# Shaping an antibody against an Hpt domain-containing protein

The starting design is an antibody Fv that sits against a mostly helical surface of an Hpt domain-containing protein from Labrys. All structures and binding effects here come from computed models of the complex, not from measurements.

Target sequence: MACCTRRPAAIGCSRFFPIKEASITEDPIARLRLRFVDRARDQLDALRTLAKDLATSTREDHADLVRIAHSLSGASGTFGFPEVSRCAFELETALTTPDGADPAAIRRHLAVLITELEAALG

Starting design: VH: QVQLVQSGAEVKKPGASVKVSCKASGYTFTDYDIHWVRQAPGQGLEWMGYIDPDLRIKKYNEKFKGKATMTSDTSASTAYMELSSLRSDDTAVYYCAREESDDGDAFAYWGQGTTVTVSS VL: DIVMTQSPSTLSASVGDRVTITCKASQSIDNMLAWYQQKPGKAPKLLISDANKLQSGVPSRFSGSGSGTEFTLTISSLQPDDFATYFCQQYKEKPLTFGQGTKLEIK

Predicted structure:
């Protein structure tokens, strides 16, 4: 999905999400999307915690961050969140670079992903 | 086939900690969340939170943040819940549970429960 | 948090009776409602999911209905094995919440 980037705070991007429009019991895709959104809120909370830890740590173990980025990269586009998927892919790529991850780049990509998720989940 | 087997009953003093285990079998452990539900004596059921053993993410009911810590060990197909700084009102039966499917959190599979008694 | 309110809290009935237990949600939960049976010293047993989907192995005398904010569990002809406590549970949003329970007793 294109991220709802225009004025999400006034009405909220949720007005443009098809999940709120359809009967969940009569549309299996809408129910699956609702489940994705619910899980994505928990993933967002986890990413926020990891961002705080990253700001106070010099450790380079990013396994939890890679798992979440990989999951969002693979699933978000399917459920109508293509910008989240792109941001998650860019973060995953930065985390798994063969020459070692640049901590500043990781923090930047993580911040962008968090911002996109906040806008998408409203 | 699907089976959740919990560790045995525990008796603790106030201020102690306890760690309850939930060993899963009959399915791929990382395919489903493990939820924790408590039941105080003579009371109803309270959802405490879940852990996703694949992504290693967790969600706690706000009521139990700071009290409960959920972890998992994928190689042992086991989920854990640790309760810290125990008080007498933490006396309850603690259940682990698994959803029937990933389409909703109706719990088709339950552990047998672990009774934790906190008394001075 | 979505509050789930069951009625009645206690129900006395005889074998063969038709009994109905009601569960109300403080806001719409669509059909995302489960019913459980619990006997003393045992874990809850899932009877019904998605408001009306009977679980495998559960006798057909159990049925569920409702959507939105009001739901019912019906036992069409009460059997001795059915005396237990019954809970509803919503799973539309976290925290997941249960009703306070309905104890079904022999009259």
């Amino acid at each position: 999905m294109a991220c709802c980037t225009r004025r999400p705070a006034a009405i909220g991007c949720s007005r443009f999400f098809p999940i709120k429009e359809a009967s969940i019991t009569e549309d299996p895709i809408a129910r699956l999307r609702l489940r994705f959104v619910d899980r994505a809120r928990d993933q967002l909370d986890a990413l926020r915690t990891l961002a705080k830890d990253l700001a106070t740590s010099t450790r380079e173990d990013h396994a939890d961050l890679v798992r979440i980025a990989h999951s969002l990269s693979g699933a978000s586009g399917t459920f109508g969140f293509p910008e989240v998927s792109r941001c998650a892919f860019e973060l995953e790529t930065a985390l798994t670079t063969p020459d070692g991850a640049d901590p500043a780049a990781i923090r930047r990509h993580l911040a962008v992903l968090i911002t996109e998720l906040e806008a998408a989940l409203g | 086939q699907v089976q959740l087997v919990q560790s045995g009953a525990e008796v603790k003093k106030p201020g102690a900690s306890v760690k309850v285990s939930c060993k899963a079998s009959g399915y791929t452990f990382t395919d489903y969340d493990i939820h924790w539900v408590r039941q105080a004596p003579g009371q109803g059921l309270e959802w405490m939170g879940y852990i996703d053993p694949d992504l290693r993410i967790k969600k706690y009911n706000e009521k139990f943040k700071g009290k409960a810590t959920m972890t998992s060990d994928t190689s042992a197909s086991t989920a854990y819940m640790e309760l810290s700084s125990l008080r007498s009102d933490d006396t309850a039966v603690y259940y682990c549970a698994r959803e029937e499917s990933d389409d909703g959190d109706a719990f088709a599979y339950w552990g047998q429960g672990t009774t934790v008694t906190v008394s001075s | 948090d979505i509050v789930m309110t069951q009625s009645p809290s206690t129900l006395s009935a005889s074998v063969g009776d038709r009994v109905t237990i009601t569960c109300k949600a403080s806001q719409s939960i669509d059909n995302m409602l489960a019913w459980y049976q619990q006997k003393p010293g045992k874990a809850p047993k899932l009877l019904i999911s998605d408001a009306n989907k009977l679980q495998s192995g559960v006798p057909s005398r159990f049925s569920g209905s409702g959507s939105g904010t009001e739901f019912t569990l019906t036992i069409s002809s009460l059997q001795p094995d059915d005396f237990a406590t019954y809970f509803c549970q919503q799973y539309k949003e976290k925290p997941l919440t249960f009703g306070q329970g309905t104890k079904l007793e022999i009259k």

Antibody residues carry H: (heavy) or L: (light), target residues have no prefix, and numbering is sequential along each chain.

The antibody meets the target's arginines with acids: H:D33 and H:D52 pair with R39, H:E99 and H:D105 with R35, and L:D50 with R31. With the charges reversed, L:K94 pairs with D38 and H:K59 with D45. In CDR-H2, H:Y50 hydrogen-bonds to R39 and D42, H:L55 rests on R67 and S71, and H:I57 covers D42, Q43 and I68. CDR-L1 lies against I24, T25, R31 and L34.

Each mutant is built on and compared with the current lead, initially this design.

## H:L55→W + L:N31→Y + L:D50→Q

Q: What do these mutations do to the strength of the complex?

A: They are predicted to weaken it greatly, and the starting design stays. The mutant cannot be placed reliably on the target, so its contacts are unknown. Tryptophan may be too bulky beside R67 and S71, and both light-chain mutations replace polar partners of R31.

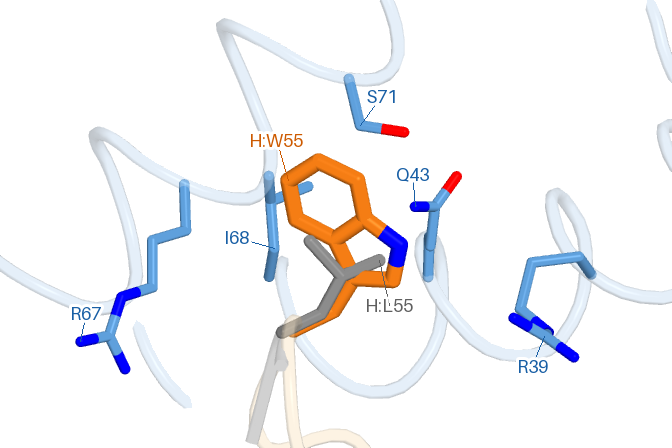
H:L55→W near target Q43, R67 and S71, with the old side chain gray, the new one orange and target residues blue. Throughout, dashed lines are the polar contacts of just the one model drawn; the text follows the consensus of the predictions, so the two can differ.

## H:D33→E + L:D30→L

Q: How would this pair change the binder's engagement with the target?

A: It strengthens predicted engagement, and the mutant becomes the current lead. In CDR-H1, the longer H:E33 reaches both R35 and R39, where aspartate pairs only with R39. In CDR-L1, leucine turns a faint touch on I24 into packing against E21 and I24. The antibody shifts, and R39 trades its bonds to H:Y50 and H:D52 for a salt bridge to H:D105. Either mutation could drive the gain.

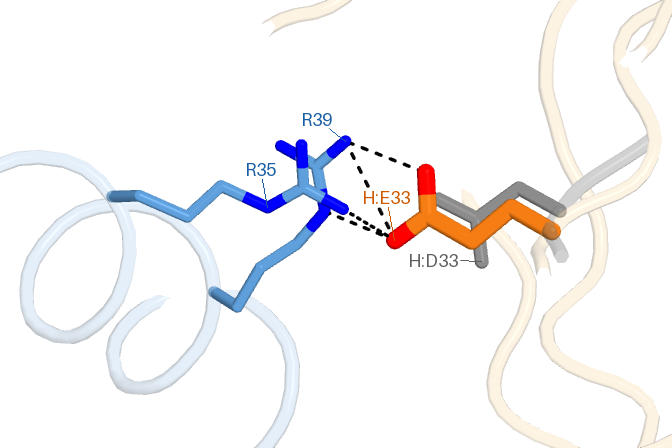
H:D33→E with target R35 and R39.

## H:L55→Y + H:G104→L + L:D50→I + L:Y91→G

Q: Might this mutant be expected to bind the target more poorly?

A: Yes, far poorer binding is expected, so it is dropped. In the current lead, H:L55 lies against Q43, R67 and S71, the H:G104 backbone bonds to R35, L:D50 pairs with R31, and L:Y91 grazes R31. No dependable complex emerges to show which change disrupts this arrangement.

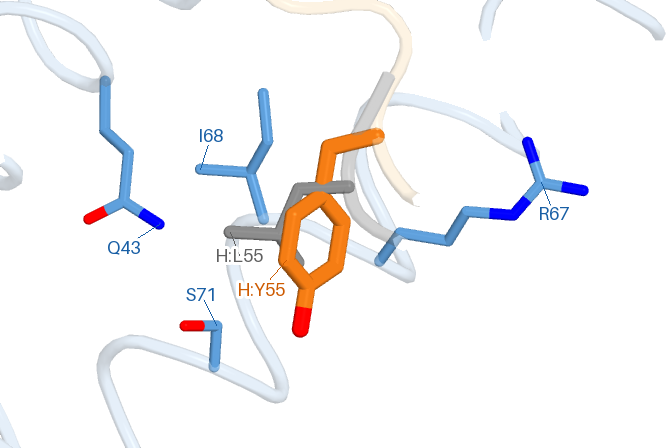
H:L55→Y with target Q43, R67, I68 and S71.

## H:D31→G + H:D54→R + L:K92→R

Q: If these mutations were made, would you call the result a stronger or weaker binder?

A: Stronger, by prediction, and all three carry forward. In CDR-L3, L:R92 settles against L34, where lysine has no lasting contact. H:R54 only brushes R67 and S71, much as the aspartate brushes R67, and H:31 stays off the target. H:D103 loses its backbone bond to R31. The added packing may help, but its effect is not isolated.

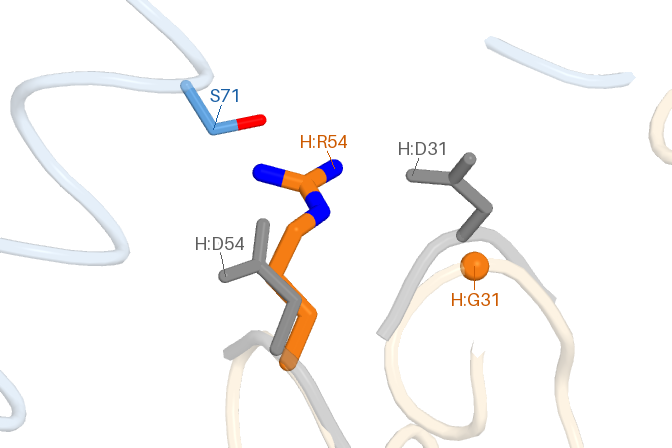
H:D54→R and H:D31→G with target S71.

## H:E33→V + L:L30→Y

Q: Is this pair an upgrade?

A: No, it is a predicted downgrade and is not kept. Valine still touches R39 but cannot form the glutamate's salt bridges to R35 and R39. L:Y30 retains E21 and I24 and adds L34, so the missing charge is the likelier cause.

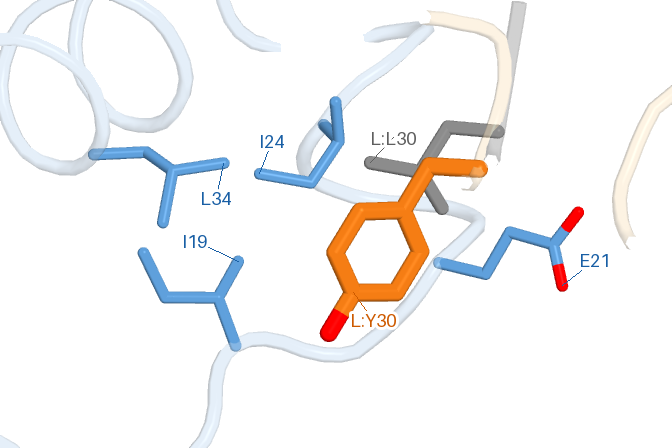
L:L30→Y with target E21, I24 and L34.

## H:E33→D + H:R54→K + L:K94→S

Q: Should I expect these mutations to boost binding?

A: No, expect a steep decline, and the current lead stands. The shorter H:D33 holds R39 but lets go of R35, which also loses H:E99. Serine at L:94 gives up the salt bridges to D38 and D42, while H:K54 remains peripheral. Losing central charge pairs probably outweighs the bonds R39 regains to H:Y50 and H:D52.

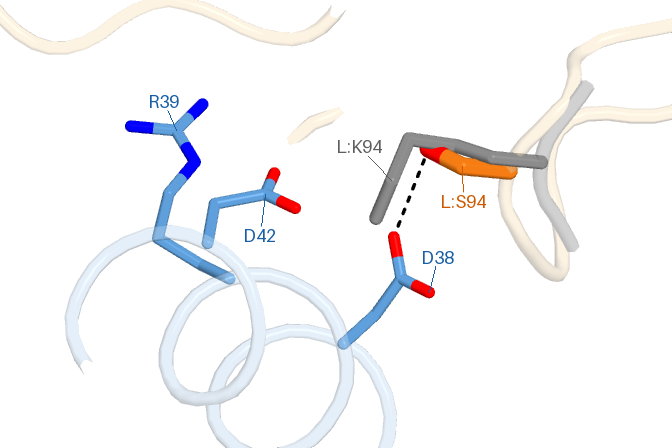
L:K94→S with target D38, R39 and D42.

## H:G104→Q + L:D50→Y

Q: What does this pair do to the strength of the complex?

A: Nothing notable in the model, so the current lead is unchanged. In CDR-L2, tyrosine replaces the salt bridge to R31 with packing, which may compensate because aromatic rings sit well against arginine. H:104 only skims R35 with either residue.

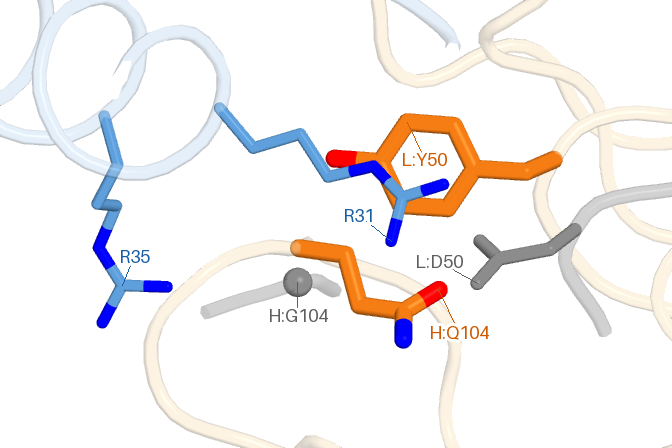
L:D50→Y and H:G104→Q with target R31 and R35.

## H:D103→G + L:Y91→N

Q: How would these mutations change engagement with the target?

A: They leave predicted engagement about the same and are not adopted. Glycine in CDR-H3 surrenders most of the contact with L32, and neighboring H:D102 loses its backbone bond to R35. L:91 hardly reaches R31 before or after. These contacts appear dispensable here.

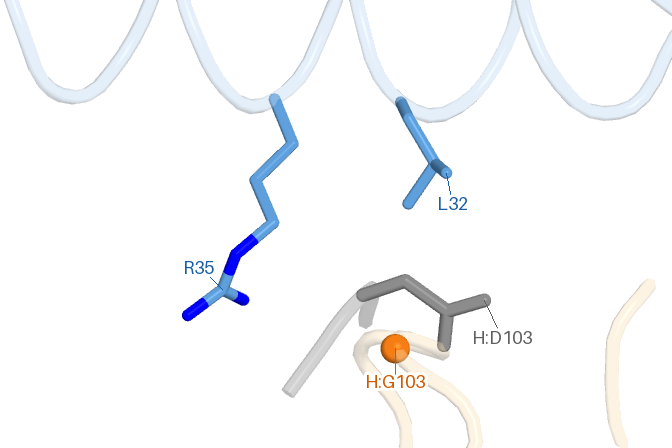
H:D103→G with target L32 and R35.

## H:R54→E + H:L55→I

Q: Might this mutant be expected to bind more poorly?

A: Yes, much poorer binding is expected, and it is set aside. An acid near R67 looks attractive, yet H:E54 forms no salt bridge. Isoleucine keeps Q43 and R67 but loses S71, perhaps because it branches closer to the backbone. R39 also loses H:Y50 and switches from H:D105 to H:E99. These changes do not fully explain so large a drop.

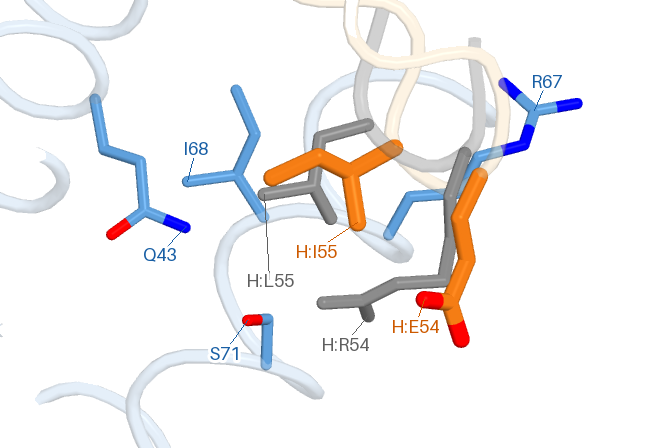
H:L55→I and H:R54→E with target Q43, R67 and S71.

## H:H35→F + H:Y50→R + H:E99→L + L:R92→G

Q: With these mutations, would you call the result a stronger or weaker binder?

A: Far weaker, as modelled, so none is kept. H:R50 gains salt bridges to D38 and D42 but puts a positive charge against R39, which H:35 still only grazes. R35 loses its pairing with both H:99 and H:E33, and L:G92 leaves L34. Repulsion and lost partners plausibly outweigh the new bridges.

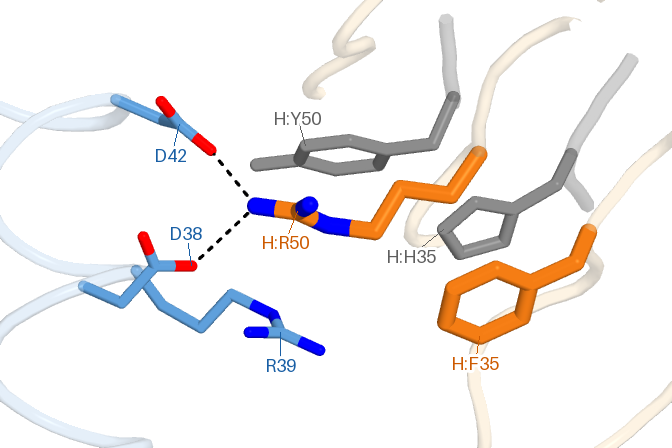
H:Y50→R and H:H35→F with target D38, R39 and D42.

## H:D103→E + L:D50→E

Q: Is lengthening these two acids an upgrade?

A: No, the prediction is more of a sidegrade, and the current lead stays. H:E103 still rests on L32, while L:E50 slips out of the salt bridge with R31. That bridge again seems to matter little.

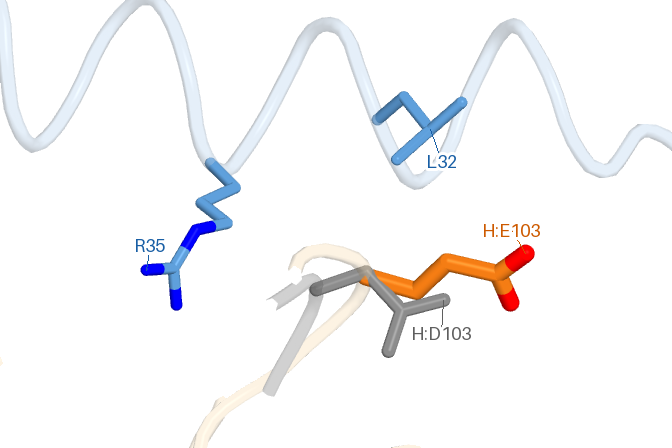
H:D103→E with target L32 and R35.

## L:D50→Q + L:Y91→W

Q: Should I expect this pair to boost binding?

A: No, expect little change, and neither mutation carries forward. Glutamine barely reaches R31, and L:W91 loses even the tyrosine's light touch there. R31 pairs with H:D103 instead, which may offset the missing L:D50 bridge.

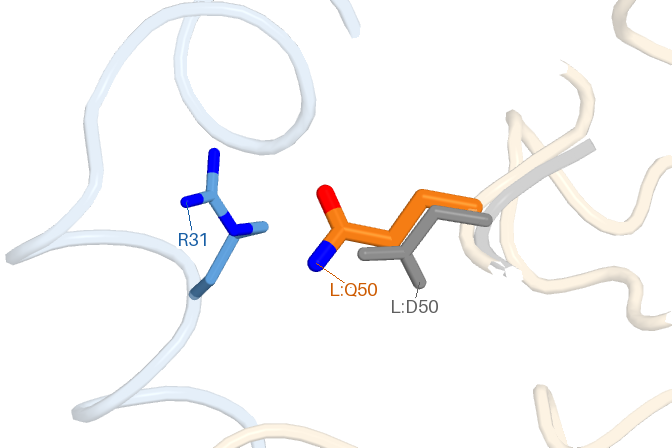
L:D50→Q with target R31.

## H:Y50→D + H:I57→W + H:D103→S + L:R92→F

Q: What does this set do to the strength of the complex?

A: It is predicted to weaken it severely and is discarded. The replaced residues contact a broad stretch, including L32, L34, R39, D42 and I68, and the mutant finds no convincing placement. An acid at H:50 might repel D42, or tryptophan might crowd Q43 and I68, but both ideas are conjecture.

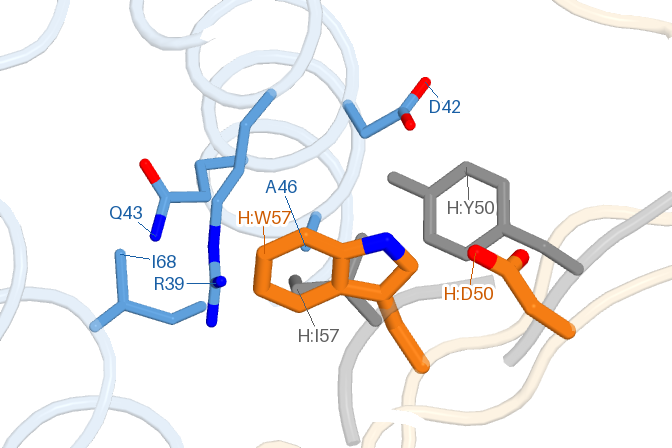
H:I57→W and H:Y50→D with target R39, D42, Q43 and I68.

## H:R54→Y + L:R92→V

Q: How would this pair change the binder's engagement?

A: It sharply weakens computed engagement, so the current lead holds. H:Y54 makes fuller contact with R67, but the short L:V92 no longer reaches L34. Elsewhere, R35 loses its bonds to H:E33 and H:D102, and H:Y50 comes off R39. A gain at the edge apparently cannot repay these losses.

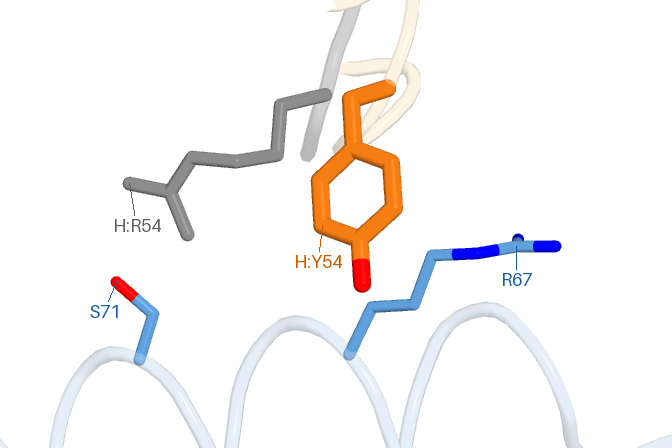
H:R54→Y with target R67 and S71.

## H:I57→V + L:N31→D + L:K94→R

Q: Might this mutant be expected to bind more poorly?

A: Yes, far poorer binding is expected, and it is not retained. L:D31 trades T25 packing for a salt bridge to R31, and L:R94 still pairs with D38 and D42. However, the antibody shifts: H:V57 leaves Q43 and I68 for A46, and H:E33 loses both arginines and ends up near the like-charged D42. That displacement probably does the damage.

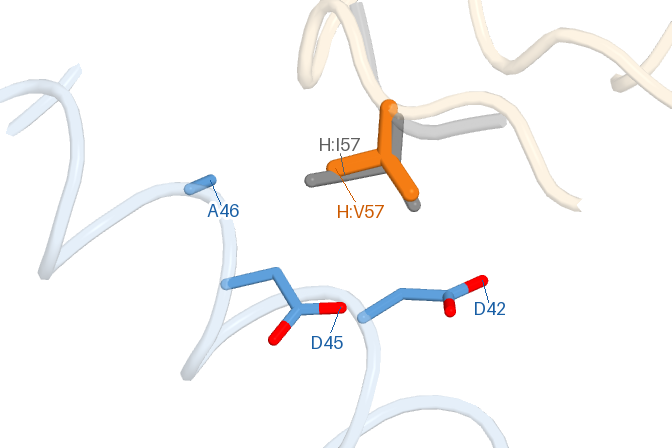
H:I57→V with target D42, D45 and A46, the old binder overlaid on the new pose.

## H:I57→V + L:N31→D + L:D50→N + L:E93→H

Q: If these mutations were made, would the binder be stronger or weaker?

A: Stronger in the model, and this mutant becomes the current lead. H:V57 keeps D42, Q43 and I68. L:D31 holds T25 while pairing with R31, and L:N50 exchanges its salt bridge for packing on that arginine. L:93 makes no stable contact either way.

Moving the acid from L:50 to L:31 may suit R31. The previous mutant shares two of these mutations, so its decline may stem from L:R94 or from having acids at both L:31 and L:50.

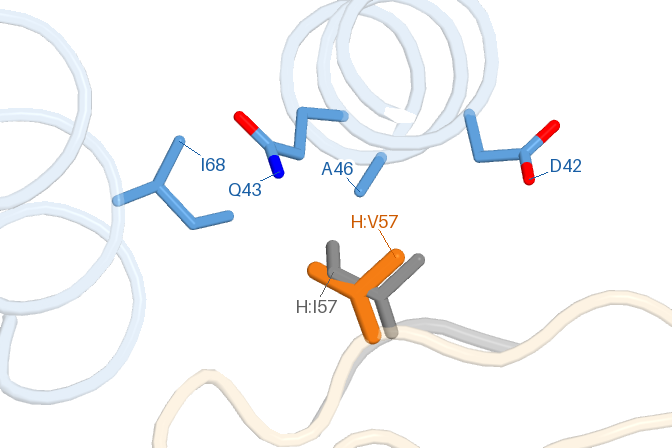
H:I57→V with target D42, Q43, A46 and I68.

## H:H35→K + L:L30→N + L:D31→A + L:K94→Y

Q: Is this combination an upgrade?

A: No, it is a large predicted downgrade and is rejected. L:N30 and L:A31 release E21, I24, T25 and R31. The antibody moves, with L:Y94 meeting E26, P28 and R31 instead of D38 and D42. H:K35 sits near the like charges of R31 and R35, whereas histidine merely brushes R39. Several of these changes probably contribute.

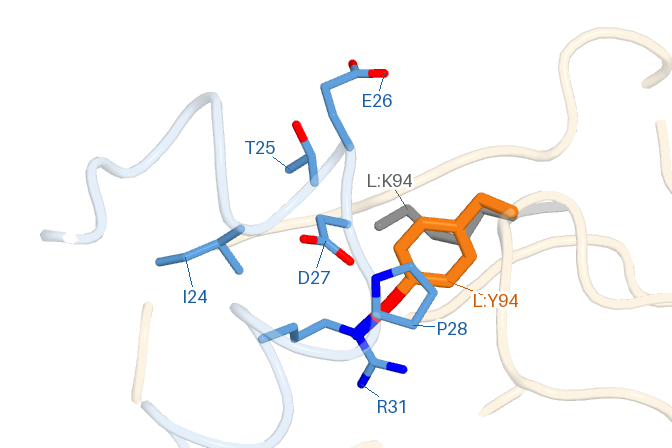
L:K94→Y with target E26, P28 and R31, the old binder overlaid on the new pose.

## The final design

The best design overall is the current lead, predicted to bind far better than the start, with a confidently modelled interface. It carries H:D31→G + H:D33→E + H:D54→R + H:I57→V + L:D30→L + L:N31→D + L:D50→N + L:K92→R + L:E93→H.

Final sequence: VH: QVQLVQSGAEVKKPGASVKVSCKASGYTFTGYEIHWVRQAPGQGLEWMGYIDPRLRVKKYNEKFKGKATMTSDTSASTAYMELSSLRSDDTAVYYCAREESDDGDAFAYWGQGTTVTVSS VL: DIVMTQSPSTLSASVGDRVTITCKASQSILDMLAWYQQKPGKAPKLLISNANKLQSGVPSRFSGSGSGTEFTLTISSLQPDDFATYFCQQYRHKPLTFGQGTKLEIK

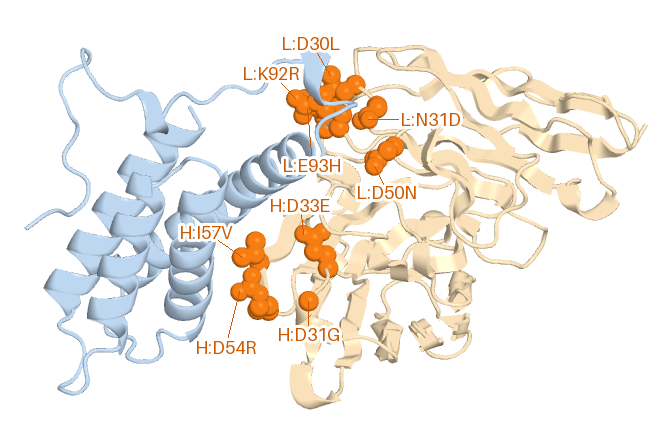
The final complex, with the target pale blue, the binder pale orange and side chains that differ from the start as orange spheres.

## What this target wants

The predictions favor matched charges at the center: glutamate at H:33 to span R35 and R39, supported by H:E99 and H:D105, and lysine at L:94 facing D38 and D42. Around them, they favor tyrosine at H:50, leucine at H:55, a compact aliphatic residue at H:57 and leucine at L:30. Arginines at H:54 and L:92 accompany the better designs, though no mutation is tested alone.

R31 is less demanding. The best design gives it an acid at L:31, while L:50, L:91 and H:103 each accept several side chains.

The models argue against shortening or neutralizing H:E33, placing a charge at H:50 or introducing bulky aromatics at H:55 and H:57. They also disfavor new contacts that come at the cost of the salt bridges to R35.